Engineer: What is the target?

Analyst: A protein from Campylobacterota, annotated as a dynein heavy chain 3 AAA+ lid domain-containing protein. Our sequence may be just one domain of it.

Engineer: The binder is a 76-residue minibinder.

The target sequence is MKIKNNVIKIGKGILLASLLATSTFATEKYTKVDRIKDMLTMAEALDDIQMGLLFRCKDGECVKTGINRIKKVLHTIERVDPKDFLDEEQLHANKFAKKTRSMIEMYLDEIEDAVKDNNQEEILHNYTLAMRQCMSCHLRLRK

The starting binder is SLLYRAIKSFAATRVNLFMDPDEEEVSDEEVDLLIDSFKRFMKARGVDIKDLGVSDDELREMFDSALEEIQRERNQ

Predicted complex (target, then binder):
């Protein structure tokens, strides 16, 4: 019974420490709500870039704003435990997901350069490639 | 109504791209995120929803109705 009592006290301490550790890792825990918020941010940012392509914005500001919003989401997801973002059955595809995010960022960098050069054709070209990468991940990893 | 059709089209594209297709309902928090995103989307296009004479409660009801319709269509 001594071991049982010590386990109970240790269990309470572990629960409290787990709650504190959970609270500490809560900033790293990626919930479904976080995922939806980030995907909505991505959709809004893609809309911003598209509007810059179709209707031009002052000095490419909407395109730059859209790029920065997407990069922020990509950097957030890169720090997320893949178990919080992918189903257990999809964990084998984490390397694919990481490569896809890296390719998206590469195309966004090309868009930034194209904005500096006021090259709308290069903005469109790289936007299309970035969008294709977004679709690749969704089609493969989402039903 | 034109507003309702815009809401349904907006929600359908966001739900289908970002939410799991096997899920049966969208939580209240998720609906709030969609509504906020819609307000930003419309404002970027020069439309402030408050100027349309639609209350927040009416807008919420439109979103709830549109999402039910979308989920029903996804389950077919």

Where is the site?

Analyst: Mainly along a helical stretch of the target from Lys32 to Met51, with Arg142 on a nearby loop. All structures and binding effects here come from prediction, not laboratory measurement.

Engineer: Binder Phe18, in helix 1, grazes target Arg35 and Ile36. Does Phe18Glu weaken or strengthen the association?

Analyst: It is predicted to weaken it, and no reliable pose emerges. A charge is probably unwelcome beside the target's hydrophobic Ile36.

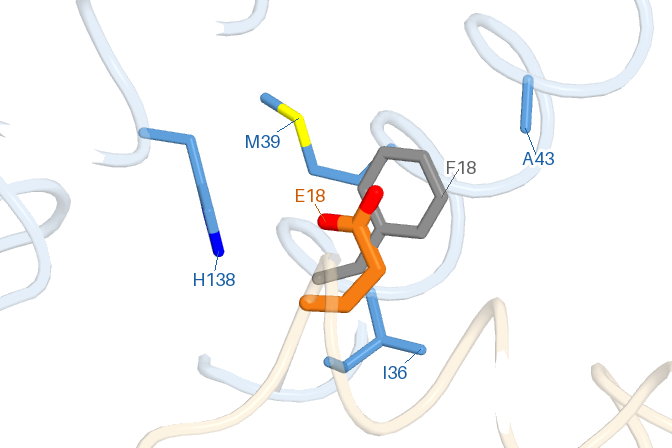
Phe18Glu near target Ile36, Met39, Ala43 and His138, with the old side chain gray, the new one orange and target residues blue. Dashes in these pictures mark polar contacts in a single prediction; only those that persist from model to model count as bonds in the text.

Engineer: Glu24 in the binder's loop and Ser65 in helix 3 make no lasting contact. I only have budget for improvements. Does Glu24Lys with Ser65Lys qualify?

Analyst: It doesn't; predicted binding is about flat. Neither lysine engages the target, though binder Asn16 and Met19 gain backbone hydrogen bonds to target Arg142.

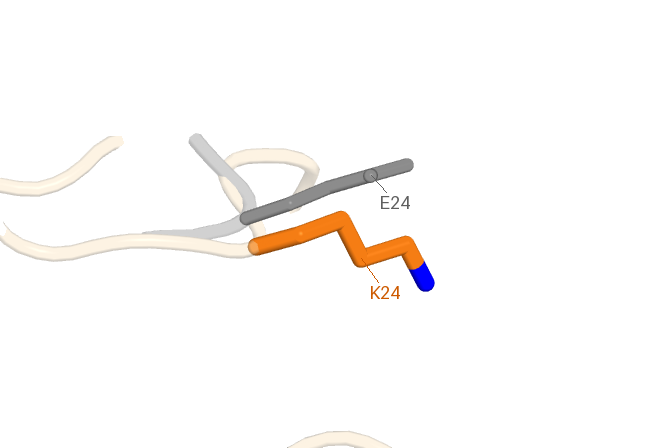
Glu24Lys, with no target residue close enough to draw.

Engineer: Back to the lightly touching Phe18. How does Phe18Ile affect the favourability of binding?

Analyst: It goes up in the prediction, and this becomes the parent. Ile18 packs against target Ile36 and Leu40, and binder Asp20 gains a salt bridge to target Lys32. A compact, branched side chain seems to suit this hydrophobic patch.

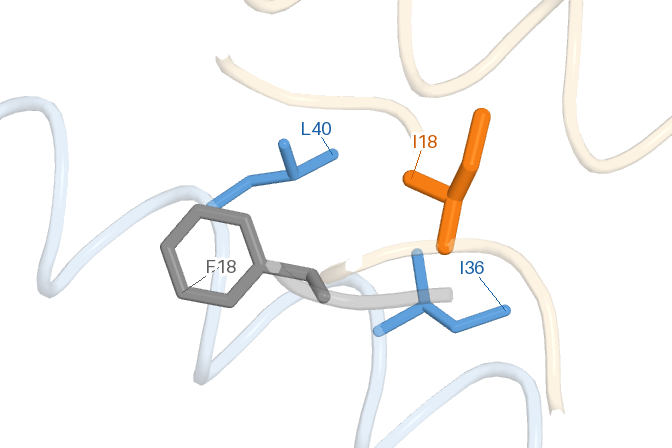
Phe18Ile with target Ile36 and Leu40.

Engineer: Arg14, in helix 1, rests on target Leu40 and pairs with Asp47. With Arg14His, is binding tightened or loosened?

Analyst: Loosened greatly, by the look of the prediction, with no dependable pose. Perhaps a short, rigid ring cannot lie along Leu40 as a flexible chain can.

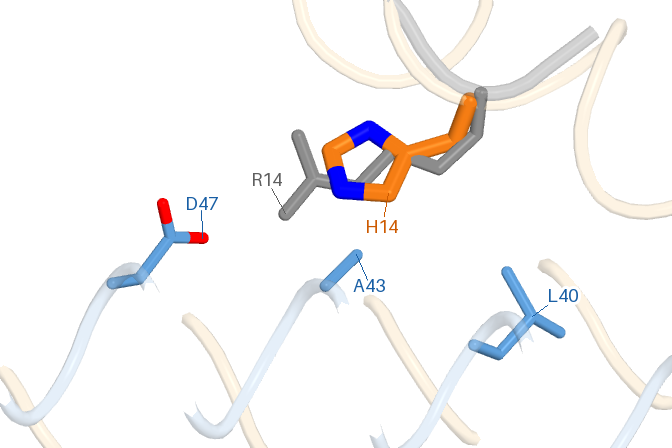
Arg14His with target Leu40, Ala43 and Asp47.

Engineer: Loop residue Glu23 forms a salt bridge with target Lys32, and Arg45 in helix 2 lies against target Met51. Do Glu23Ala and Arg45Gln together weaken or strengthen the association?

Analyst: They weaken it in the model, leaving the pose uncertain. Losing either contact could be responsible.

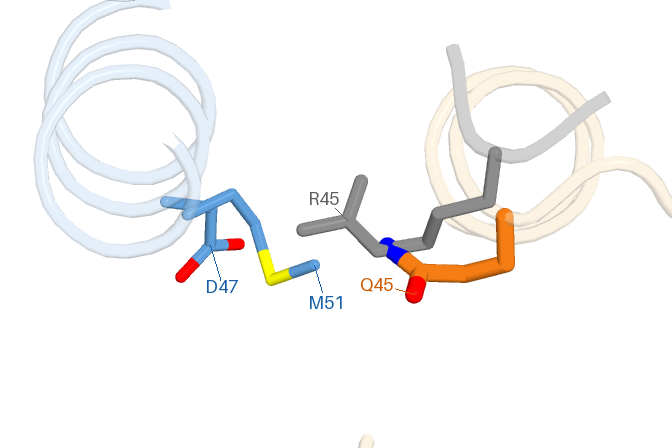
Arg45Gln with target Asp47 and Met51.

Engineer: Take Arg14Gly, Ala44Lys, Ser65Glu and Gln71Glu. Only Arg14 has steady contacts, with target Leu40 and Asp47. Does this set earn a place in my budget?

Analyst: It doesn't; predicted binding goes down, and the binder has no clear placement. Glycine removes the side chain covering Leu40 and can destabilise a helix, but the changes cannot be judged separately.

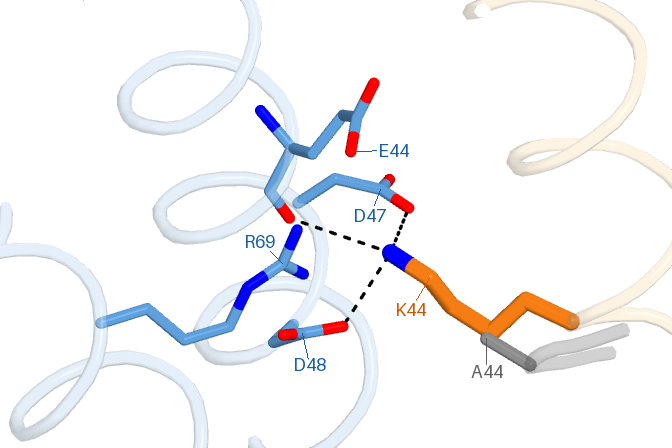
Ala44Lys with target Glu44, Asp47, Asp48 and Arg69.

Engineer: What does Arg45Asn alone, at the contact with target Met51, do to the favourability of binding?

Analyst: It is predicted to go down. Asn45 only brushes Met51, suggesting that this position needs arginine's reach.

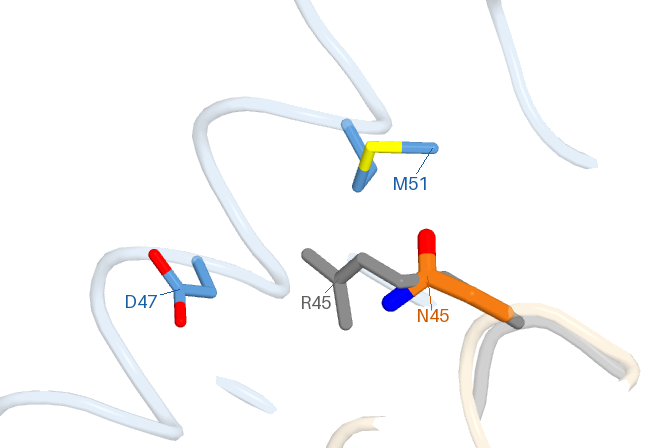
Arg45Asn with target Asp47 and Met51.

Engineer: In the binder's loop, Asp20 forms salt bridges with target Lys32 and Arg35, while Val26 has no regular partner. Do Asp20Leu and Val26Leu tighten or loosen binding?

Analyst: They tighten it greatly in the prediction, giving a new parent. The pose shifts: Leu20 packs against target Arg35, and Leu26 grazes Lys32 and Ile36. Binder Ile18 adds a backbone hydrogen bond to Arg35 and packing on Met39, and binder Arg14 reaches Ala43. Some contacts go, including binder Glu23's bridge to Lys32. Nonpolar packing may be worth more here than exposed salt bridges, though neither change is isolated.

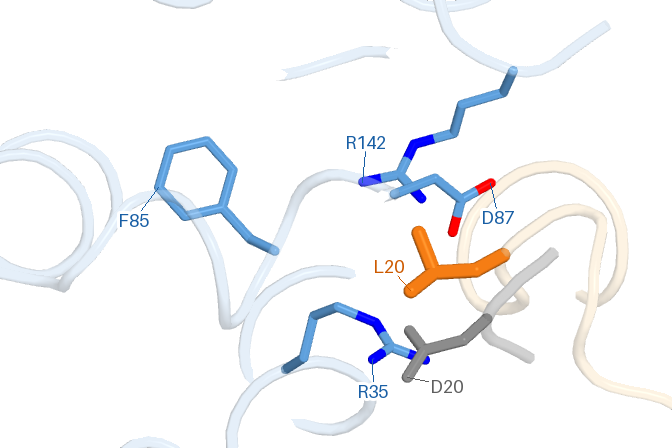
Asp20Leu with target Arg35, Phe85, Asp87 and Arg142.

Engineer: In helix 2, Glu30 lies against target Lys32, Val33 and Ile36 and pairs with that lysine. Phe41 skims target Asp47. Do Glu30Asp and Phe41Asn weaken or strengthen the association?

Analyst: They are predicted to weaken it sharply. Asp30 keeps the salt bridge and the Ile36 contact but loses the other packing, while Asn41 hydrogen-bonds to Asp47. The polar contacts apparently cannot make up for smaller side chains.

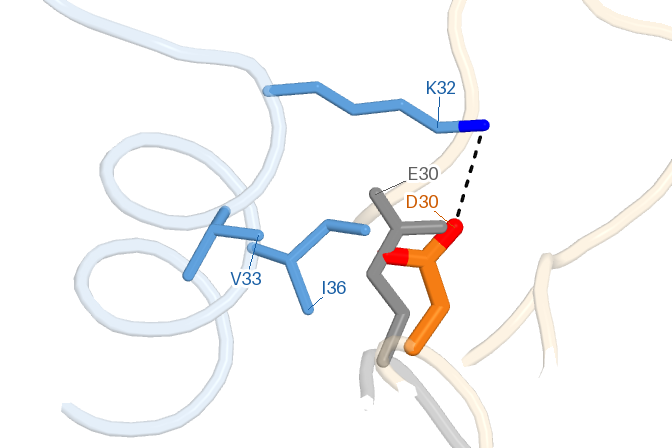
Glu30Asp with target Lys32, Val33 and Ile36.

Engineer: Ile18 covers target Ile36, Met39 and Leu40, and Leu20 rests on Arg35. Does reverting both, with Ile18Phe and Leu20Asp, qualify as an improvement?

Analyst: It doesn't; predicted binding falls steeply. Phe18 keeps the same partners, but Asp20 trades the Arg35 packing for a bridge to target Arg142 and sits near the like-charged Asp87. That points tentatively to position 20, and Leu26 evidently cannot sustain the gain alone.

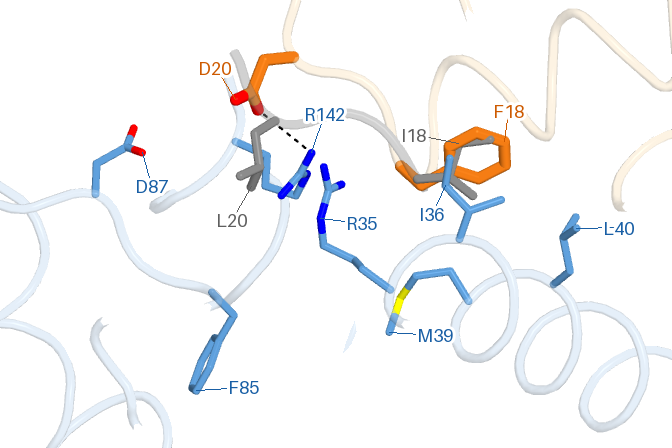
Ile18Phe and Leu20Asp with target Arg35, Ile36, Met39, Leu40, Phe85, Asp87 and Arg142.

Engineer: Leu26 lightly touches target Lys32 and Ile36, beside Glu30's packing and salt bridge. How do Leu26Met and Glu30Trp affect favourability?

Analyst: It goes far down in the model, with no trustworthy pose. Tryptophan cannot pair with Lys32 and may crowd the site, though methionine could contribute too.

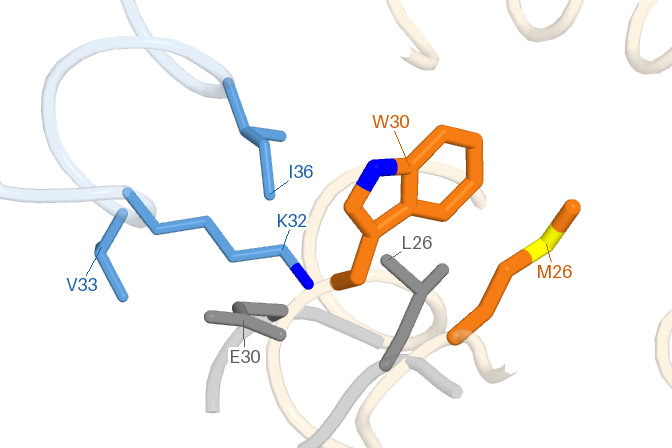
Glu30Trp and Leu26Met with target Lys32, Val33 and Ile36.

Engineer: Loop residue Glu25 makes a backbone hydrogen bond to target Lys32, and Glu29 in helix 2 touches Val33. With Glu25Trp and Glu29Trp, is binding tightened or loosened?

Analyst: Loosened, going by the prediction. The backbone bond survives, but Trp29 loses Val33. Removing negative charge near the target's Lys32 may also cost something.

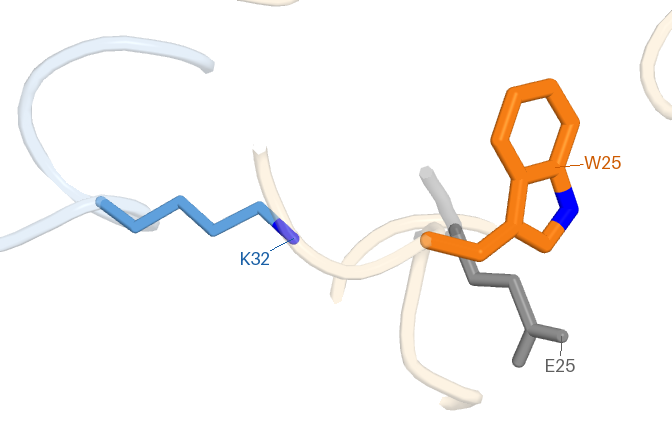
Glu25Trp with target Lys32.

Engineer: Now Arg14Gln, Asn16Arg, Ala44Lys and Gln71Asn. Arg14 contacts target Leu40, Ala43 and Asp47, Asn16 grazes His138, and the others have no steady partner. Is the association weaker or stronger?

Analyst: Stronger, as modelled, and this becomes the parent. Gln14 retains only Leu40, Arg16 makes a backbone hydrogen bond to target Arg142, and Asn71 stays unengaged. Lys44, in helix 2, bridges to target Asp47 and Asp48 and hydrogen-bonds to the backbone of target Glu44. Binder Phe41 and Arg45 also engage Asp47. Helix 2 seems to take over this acidic patch, but no single change can claim the credit, and Ala44Lys also appeared in an earlier losing set.

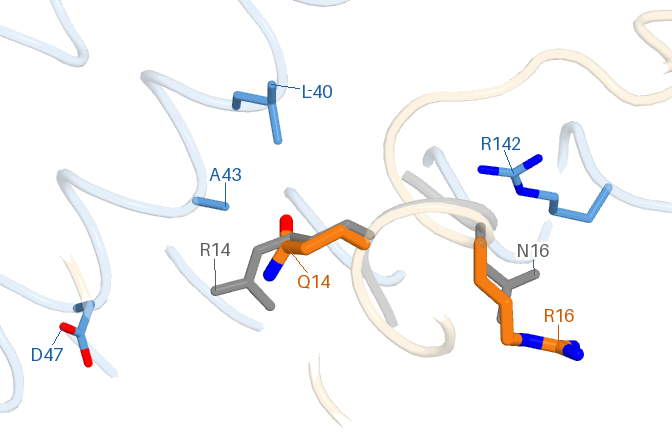
Arg14Gln and Asn16Arg with target Leu40, Ala43, Asp47 and Arg142.

Engineer: Arg16 has that backbone bond to target Arg142. Is Arg16Ser worth my budget?

Analyst: No; predicted binding is essentially flat. Ser16 has no lasting contact, so that bond appears dispensable.

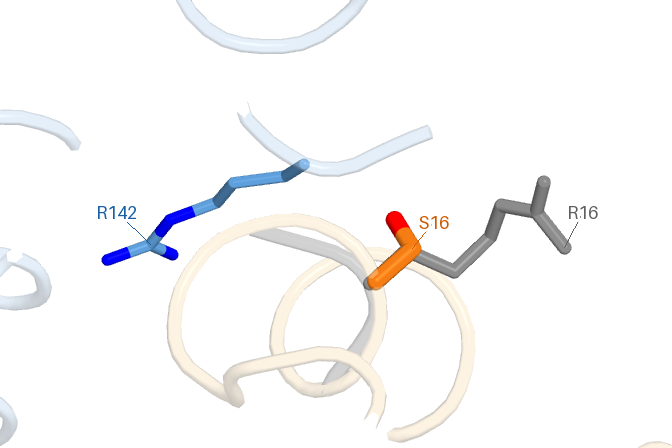
Arg16Ser with target Arg142.

Engineer: Pro21 skims target Asp87 and Leu141 through Lys143, Leu34 grazes Leu40, Phe41 rests on Asp47, and Lys44 bridges to Asp47 and Asp48. How do Pro21Lys, Leu34Arg, Phe41Tyr and Lys44Arg affect favourability?

Analyst: It drops heavily in the prediction. Tyr41 and Arg44 still engage the acidic patch, and Arg34 packs on Leu40. But the pose shifts, Lys21 lands among target Phe85 to Asp87 and beside the positive Arg35, and binder Ile18 loses Ile36 and Leu40. Repulsion and that lost packing are plausible causes.

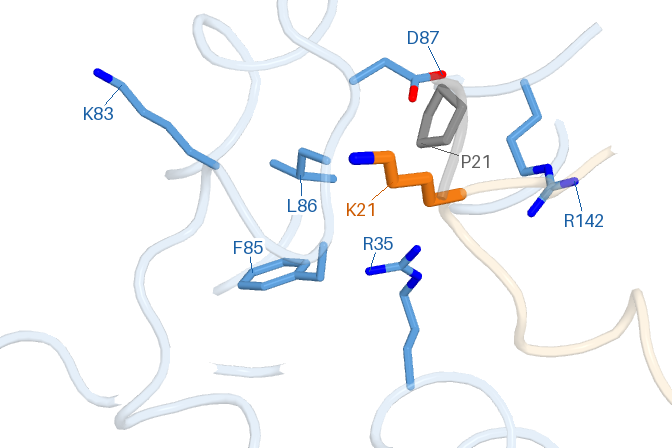
Pro21Lys with target Arg35, Lys83, Phe85, Leu86, Asp87 and Arg142.

Engineer: Loop residue Asp22 sits near the target's like-charged Asp87. Does Asp22Glu tighten or loosen binding?

Analyst: Seemingly neither, in the model. Glu22 touches Asp87, but the repulsion presumably remains. Binder Met19 loses its backbone bond to target Arg142 at no evident cost.

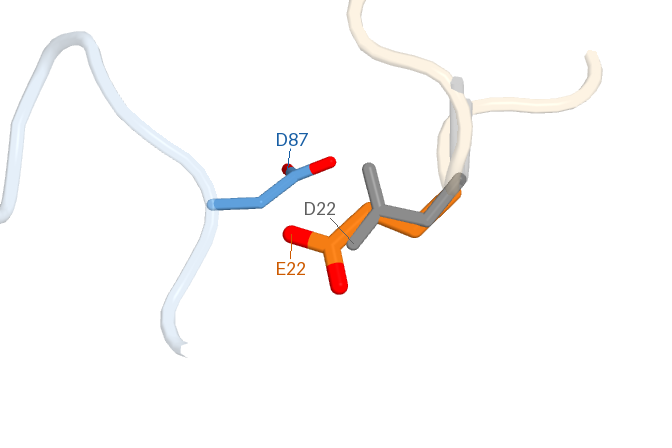
Asp22Glu with target Asp87.

Engineer: Consider Ile18Met, Glu30Met, Leu33Val and Leu34Lys. Ile18 covers the hydrophobic patch, Glu30 pairs with target Lys32, Leu33 lies on Lys37, and Leu34 brushes Leu40. Do they weaken or strengthen the association?

Analyst: They are predicted to weaken it severely, and no convincing pose remains. Disturbing several central contacts at once is the likely reason, with no one culprit identifiable.

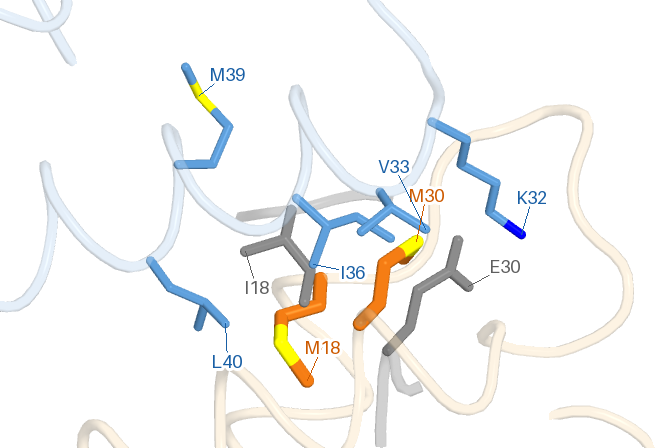
Ile18Met and Glu30Met with target Lys32, Val33, Ile36, Met39 and Leu40.

Engineer: Leu20 packs against target Arg35, while Glu23 pairs with it and touches Lys32. Does Leu20Glu with Glu23Phe make my budget?

Analyst: It doesn't; predicted binding goes far down. Glu20 just grazes target Arg142 and Phe23 finds no partner. Both holds on Arg35 vanish, which probably explains it.

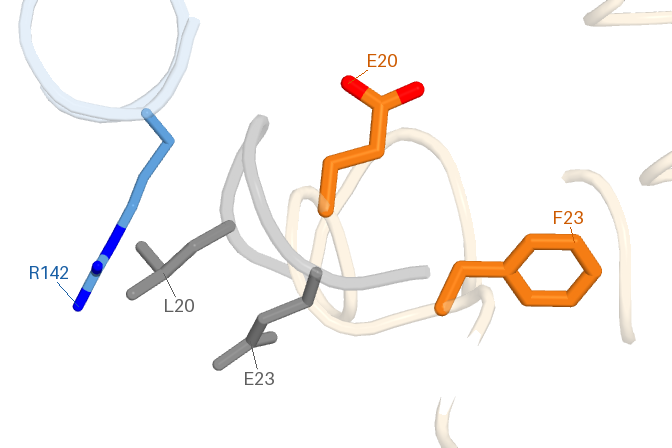
Leu20Glu and Glu23Phe with target Arg142.

Engineer: Gln14 rests on target Leu40, Met19's backbone bonds to Arg142, Leu20 lies on Arg35, and Pro21 skims the target's loops. What happens to favourability with Gln14Lys, Met19Phe, Leu20Asp and Pro21Asp?

Analyst: It falls steeply in the prediction. Lys14 packs on Leu40 and Ala43, Phe19 only brushes Arg142, and Asp21 touches target Lys143. Asp20 bridges to Arg35, but binder Glu23 switches from Arg35 to Lys32, and Glu25 and Glu30 lose contacts with that lysine. Once more, a salt bridge seems a poor replacement for Leu20, although other changes accompany it.

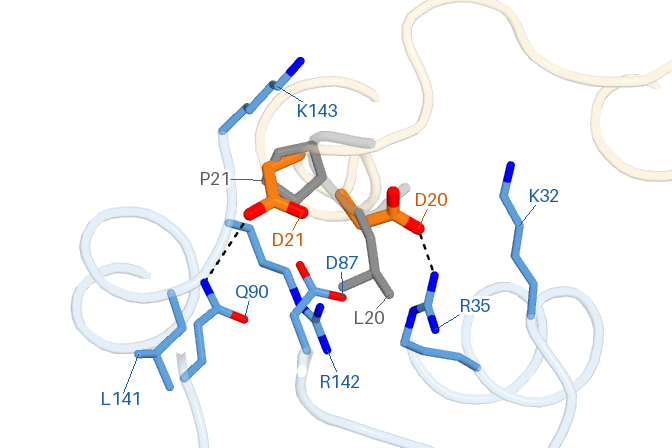
Leu20Asp and Pro21Asp with target Lys32, Arg35, Asp87, Gln90, Leu141, Arg142 and Lys143.

Engineer: Which design is best overall?

Analyst: The current parent, carrying Arg14Gln, Asn16Arg, Phe18Ile, Asp20Leu, Val26Leu, Ala44Lys and Gln71Asn. It is predicted to bind far better than the start, with a confidently modelled interface.

Its sequence is SLLYRAIKSFAATQVRLIMLPDEEELSDEEVDLLIDSFKRFMKKRGVDIKDLGVSDDELREMFDSALEEINRERNQ

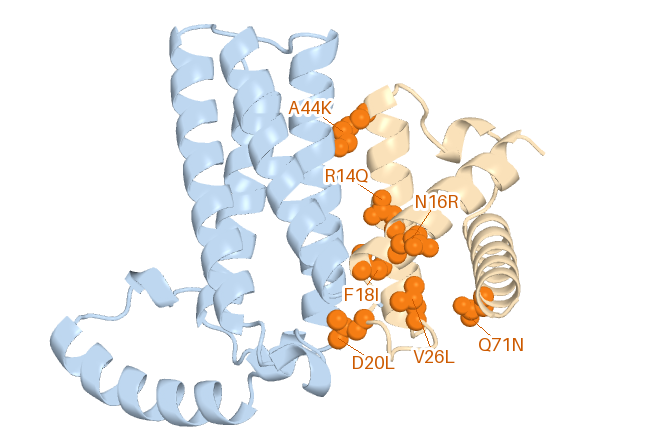
The final complex, with the target pale blue, the binder pale orange and side chains that differ from the start as orange spheres.

Engineer: So what does this target want from a binder?

Analyst: The predictions favor a hydrophobic centre with complementary charges on either side. In the centre, they favor isoleucine at binder position 18 against target Ile36, Met39 and Leu40, leucine at 20 along Arg35, and a flexible side chain such as glutamine at 14 over Leu40.

On the basic side, they favor keeping binder Glu23 and Glu30 paired with target Arg35 and Lys32. On the acidic side, they favor long, positive side chains: binder Lys44 facing target Asp47 and Asp48, and Arg45 reaching Asp47 and Met51. Binder positions 16, 24 and 65 look tolerant, and 22 accepts either acid.

Avoid glutamate at binder position 18, histidine at 14 and shortening at 45. Acids at 20, replacements for Pro21 or Glu30, and tryptophans at 25 and 29 also fare badly in the predictions, though that evidence comes only from combined changes.